The surface that this binder covers on its target, a DUF72 domain-containing protein from Carnobacteriaceae, consists largely of beta strands, bordered by loops and parts of helices. The binder is a 74-residue minibinder. All structures and binding changes described here are computed predictions, not laboratory measurements.

Target sequence: MITIGLTGWSDHETIAPDQKRKLPDYAGHFPVVELDTSFYAIPSEKNVQRWLVLTPEEFQFIPKAYGPMTTHARRPEETRSLDELFALYLKVFRPMVESNKVKAFLFQFPPLFSCVRENVDYLRKVRKLMGDLPIAVEFRHKSWFAEEFKEGTLQFLSDMHFINVVVDQPQTPDNSVPFVPV

Starting binder sequence: MEWKRIRIPLPDDDFELVLAFTTSPNGVVKLVFPVKDGDGKRVQVVAFADIRNPDDIDRVVEEIRRFLERFRRQ

Here is the predicted structure of the unmutated complex.
């Protein structure tokens, strides 16, 4: 089974030429969409409700976690605690979860998020704060799949029920996640 | 660490992915790769695939090939 979609719905003019029909038109072509704008700001409850109304019952979203929830740098005006951010994020997306329209929450971590105890402990905290909700984890630091850590990382992802994200990128030794055989 | 190059032949060109596969508790992985749409604009494709056995890799590759053929013809 494979489910294929794109990132975002508003930049695909061949699929959705009418600005007012962009999400409904997208949903006529694809069963899933990755919502990346939630990385930059937690969306309003009104927008989430609108997205649900505009898509068929079986349609799926992949909401990207808000940047501070994945240890990305905060803007100076962002003063809410981590627990407050998780609580608000989950509150906003609760209608989408209850409608069975979340394929997974995407937690994309920054390049400096390396395979060390502090970061492993943070991932345990993420699992706890998100409960049983489906989570896809995307690492950008090579240490997670380095030979000495590879088996532990795979076991950890399994134990936490995390979906691993495999990204196809031009290969250089310093900026790509290595292929990990299954 | 072994790298796997997956070649997907298309009528106009070969499309190549370099993927790192892993398993999750339910066998599901998320794949992310760029393609060109019908206007030549680069878009990011996201795919959720169930990869529990080696044979699943061949199945996933064939599904991606069919998608790329349809997507390029829009």

At the start, the binder's fourth strand pairs with the target's backbone from M1 to T7, and its third strand pairs with the stretch from N164 to D168. The binder's helix lies across target I2, I4, L6 and F30. Each variant is made from the running best and compared with it.

The first variant changes K to M at position 30, in the binder's third strand. Binding to the target under this mutation is predicted to improve. The lysine forms a salt bridge with target E34 and rests against I62 and V165. Methionine gives up the salt bridge, keeps those nonpolar contacts and the strand pairing, and also reaches target L106. This largely hydrophobic patch seems to suit a flexible, uncharged side chain better than a charged one. The mutation is carried forward.

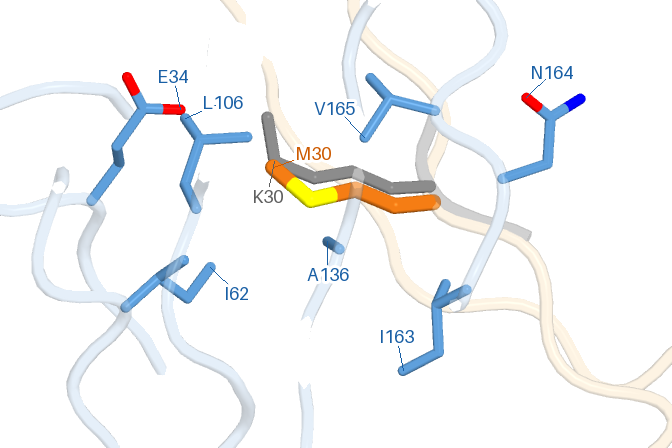
K to M at position 30, with the old side chain gray, the new one orange, and target residues including E34, I62, L106 and V165 blue. Each close-up shows one of several predicted models, with close polar atoms joined by dashes; only those that persist from model to model count as bonds in the text.

Next come L to I at position 31 and Q to R at position 44. The pair is computed to be favorable for binding. In the fourth strand, arginine keeps glutamine's backbone pairing with target T7 and adds salt bridges to E34 and E138, although it approaches the target's positively charged R140. In the third strand, isoleucine only grazes target V166, where leucine sits snugly. The salt bridges are the likelier source of the gain, but neither mutation is tested alone. Both join the running best.

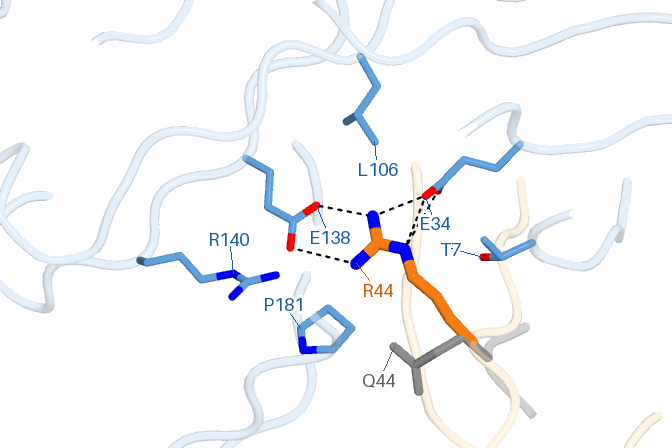
Q to R at position 44, with target T7, E34, E138 and R140.

The third variant combines R to Q at position 44 with V to F at position 46. On this prediction, they would make binding much weaker. Glutamine forfeits the salt bridges to target E34 and E138. Phenylalanine retains valine's contacts with target G5, E34 and I62 and extends to target L6, V32 and V33. Lost charge pairing, crowding by the ring, or both could explain the drop. Neither mutation is kept.

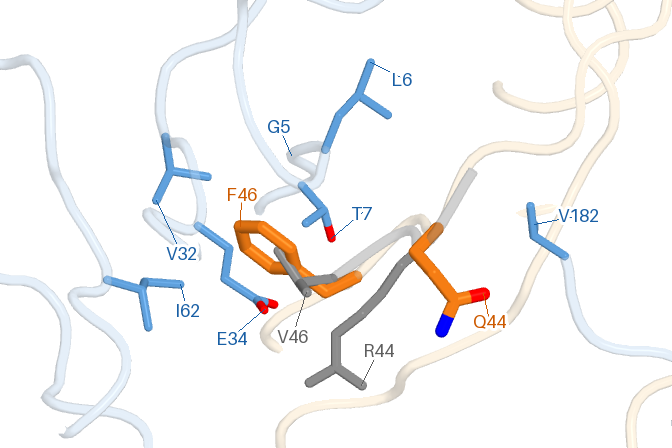
V to F at position 46 and R to Q at position 44, with target G5, T7, E34 and I62.

Carrying D to E at position 50 and F to M at position 67, the modelled complex appears far less stable than the running best. Position 50 goes from no lasting contact to brushing target M1. In the helix, methionine still meets target I4 and adds F30, while binder E63 loses its hydrogen bond to the backbone of target I2. The rigid ring may help seat the helix, but the contacts do not clearly explain so large a loss.

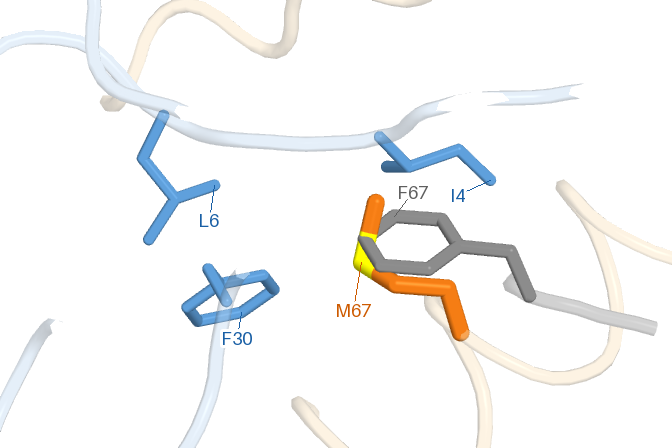
F to M at position 67, with target I4, L6 and F30.

If P to W at position 34 and V to I at position 43 were made, predicted binding would probably be almost untouched. Tryptophan trades proline's contact with target D168 for V167 and V177. Isoleucine stays against target L6 but lets go of H12. These exchanges may roughly cancel, and the running best stands.

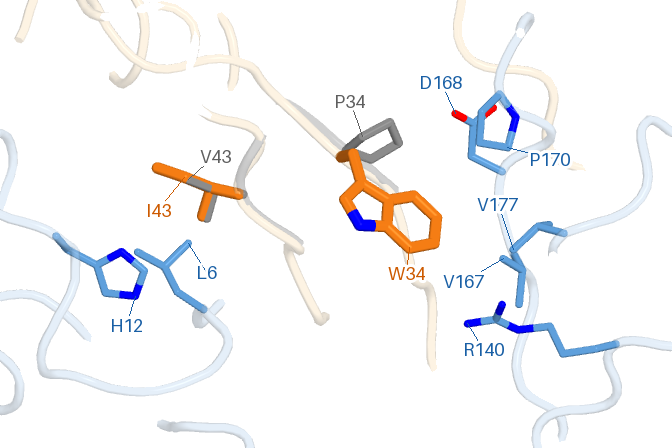
P to W at position 34 and V to I at position 43, with target L6, H12, V167, D168 and V177.

Under V to M at position 29 and V to E at position 60, binding is predicted to be severely impaired. Both valines make only glancing contact, the first with target I163, N164 and V166 and the second with target I2. The mutated binder cannot be placed reliably on the target, so there are no new contacts to interpret. The valines might support the binder's own fold, though that is conjecture. The variant is set aside.

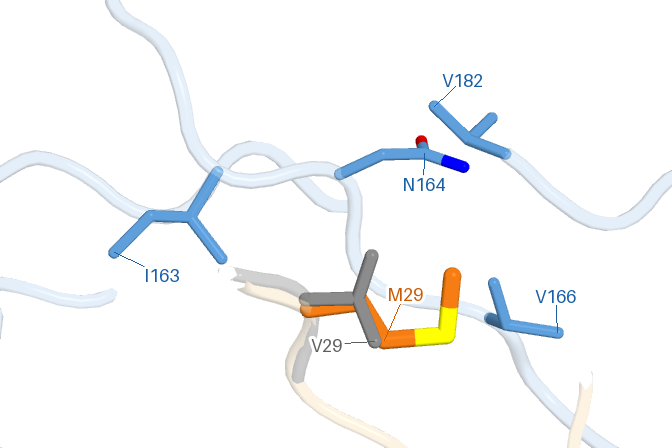
V to M at position 29, with target I163, N164, V166 and V182.

The pairing of E to H at position 16 with P to S at position 34 is predicted to be about neutral for binding. In the second strand, glutamate skims target D168, and histidine does little more, skimming D168 and Q171. Serine loses proline's contact with target D168. With both tryptophan and serine tolerated, position 34 looks permissive. Neither mutation is adopted.

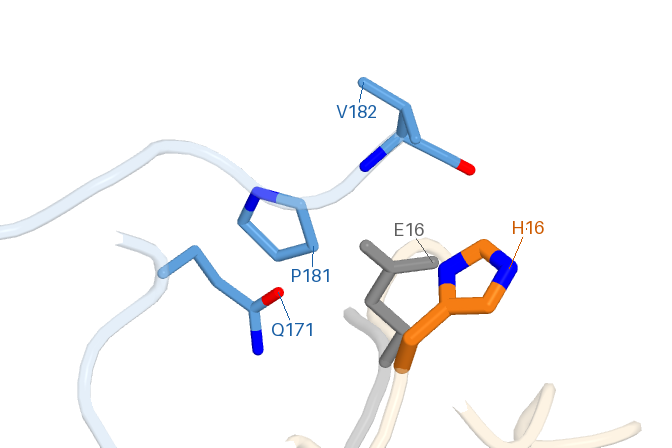
E to H at position 16, with target Q171, P181 and V182.

The following variant has E to S at position 16 and D to L at position 58. On this prediction, they would make binding stronger. Position 16 exchanges its faint contact with target D168 for a backbone hydrogen bond to Q171. Position 58, in the helix, has no persistent target contact before or after. Elsewhere, binder V32, R70 and F71 gain contacts with target V167, F30 and I15, respectively. A small serine may let its strand settle closer, or leucine, a better helix former than aspartate, may steady the helix. The two effects cannot be separated, and both mutations are carried forward.

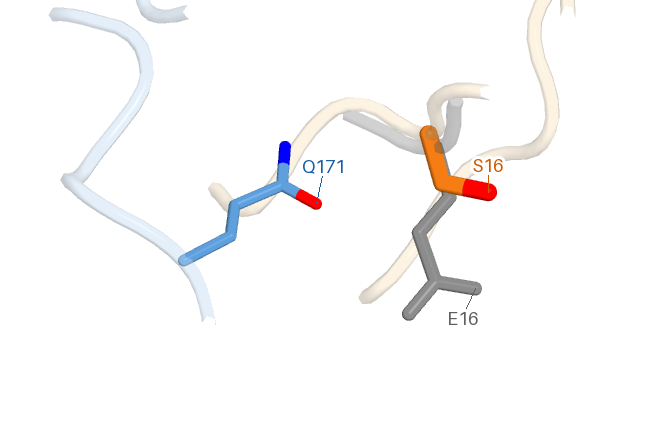
E to S at position 16, with target Q171.

With W to R at position 3 and V to I at position 46, the computed complex appears much less stable than the running best. The tryptophan, in a binder loop, lies against target F145, K150 and L154. Arginine loses that packing and brings a positive charge near K150, a plausible cause of the decline. Isoleucine keeps valine's contacts and adds target V32, though its extra bulk could also carry a cost. Both are discarded.

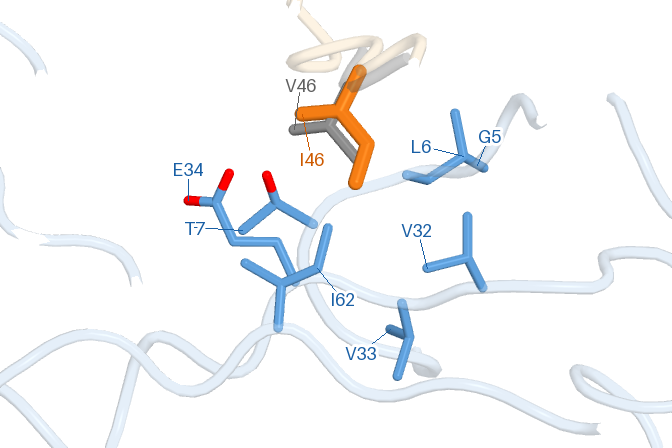
V to I at position 46, with target G5, V32, E34 and I62.

If I to V at position 8 and F to V at position 48 were made, binding would be expected to suffer badly. Position 8 has no regular contact with the target in either form. At position 48, phenylalanine spans target I62, K103, A104 and I163, of which valine reaches only K103. Backbone pairing with target T3 survives, suggesting that strand pairing cannot make up for an uncovered hydrophobic patch. The running best is unchanged.

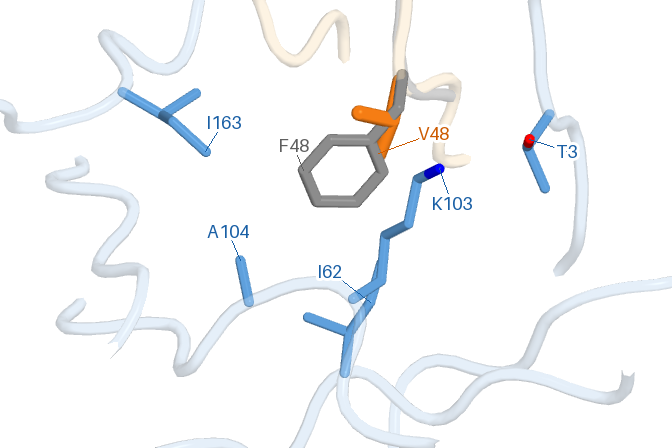
F to V at position 48, with target T3, I62, K103, A104 and I163.

Binding under F to M at position 48 and R to F at position 70 is predicted to be impaired. Methionine preserves more of phenylalanine's reach than valine does, meeting target I62, K103 and I163, but it misses A104. In the helix, the new phenylalanine loses arginine's contact with target F30. The milder decline fits a preference for a large side chain at position 48, although either mutation could be responsible. Neither is retained.

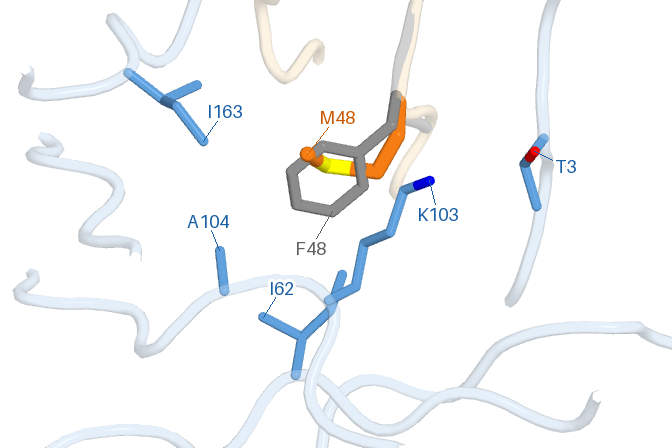
F to M at position 48, with target I62, K103, A104 and I163.

Together, A to D at position 20 and V to S at position 32 are computed to be roughly neutral for binding. Aspartate leans on target Q169, which alanine hardly reaches. Serine gives up valine's packing against target V165 and V167, but its backbone now pairs with D168 as well as V166. Gains and losses seem to balance, and the running best stays.

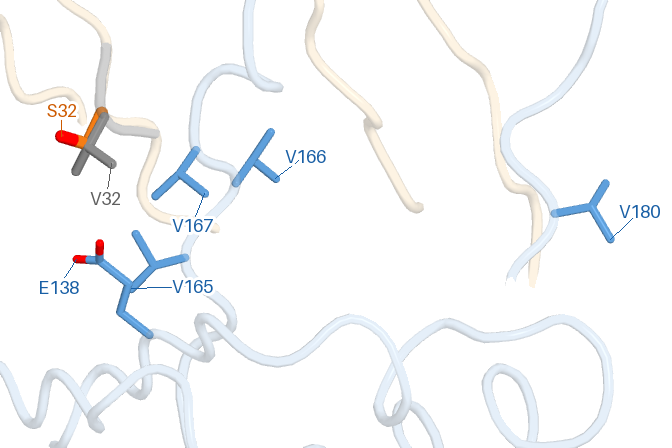
V to S at position 32, with target E138, V165, V166 and V167.

Another variant changes M to F at position 30 and V to Q at position 32. On this prediction, binding would be far weaker. Phenylalanine keeps methionine's contacts and adds target A136. Glutamine leaves target V167 and hydrogen-bonds to target E34, while binder R44 loses its salt bridge to that same glutamate. Glutamine may compete with the arginine, or the two larger side chains may crowd it aside. The pair is dropped.

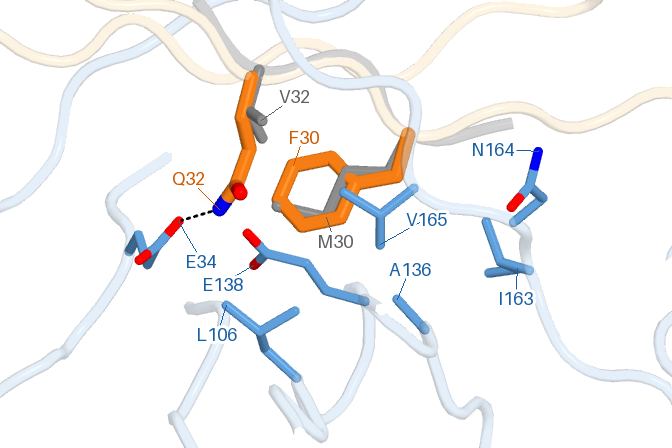
M to F at position 30 and V to Q at position 32, with target E34, L106, A136 and V165.

Carrying A to F at position 20 and V to T at position 28, the modelled complex appears less stable than the running best. Phenylalanine makes fuller contact with target Q169 than alanine does, and threonine, like valine, touches target I163. However, binder R5 and S16 lose their hydrogen bonds to target Q169 and Q171. The ring may disturb that loop, or threonine's hydroxyl may suit its nonpolar neighbor poorly. Neither goes forward.

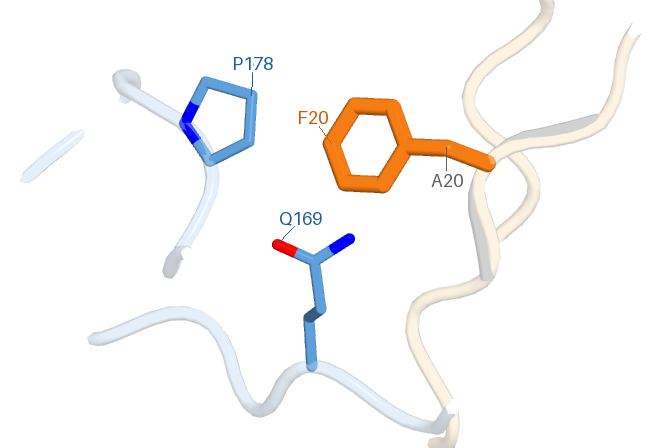
A to F at position 20, with target Q169 and P178.

If L to H at position 19 and E to Q at position 63 were made, predicted binding would probably be heavily compromised. Leucine, in the second strand, rests on target V166, whereas histidine merely brushes target F179. Position 63 still contacts target I2. The binder shifts on the target, and its W3 leaves target F145 and K150 for P181 and V182. This suggests that leucine helps hold the binder in place, though its effect is not isolated. The variant is not kept.

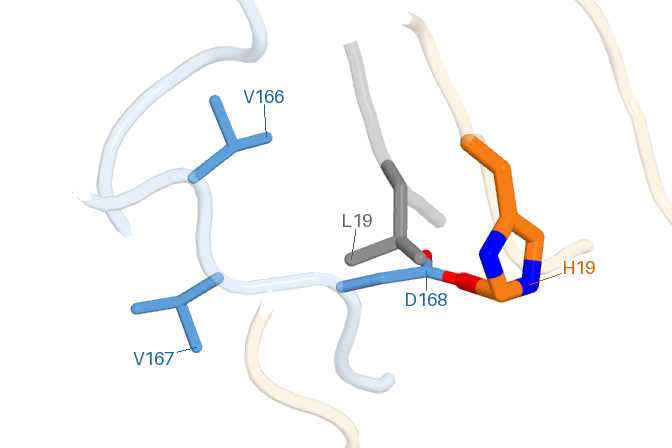
L to H at position 19, with target V166, V167 and D168.

The best design overall is the eighth variant, which is predicted to bind far better than the start. It carries E to S at position 16, K to M at position 30, L to I at position 31, Q to R at position 44 and D to L at position 58.

Final binder sequence: MEWKRIRIPLPDDDFSLVLAFTTSPNGVVMIVFPVKDGDGKRVRVVAFADIRNPDDILRVVEEIRRFLERFRRQ

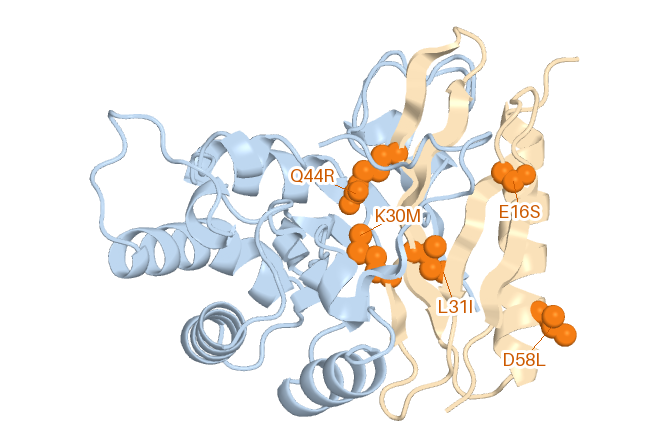
The whole final complex, with the target pale blue, the binder pale orange, and side chains that differ from the start as orange spheres.

For this target, the predictions favor a binder that pairs its strands with target T3 to T7 and N164 to V166, then matches the side chains alongside. The clearest preference is for methionine over lysine at position 30, against target I62, L106 and V165. Paired mutations also point to arginine at 44 for target E34 and E138, a broad aromatic ring at 48, and tryptophan at 3 against target F145, K150 and L154. More tentatively, they favor a compact valine at 46, leucine at 19, phenylalanine at 67, and serine at 16 together with leucine at 58.

Position 34 appears free to vary. The predictions argue against shrinking the hydrophobic anchors or making them polar, placing positive charge beside target K150, and adding bulk around target E34, where extra contacts repeatedly accompany weaker predicted binding.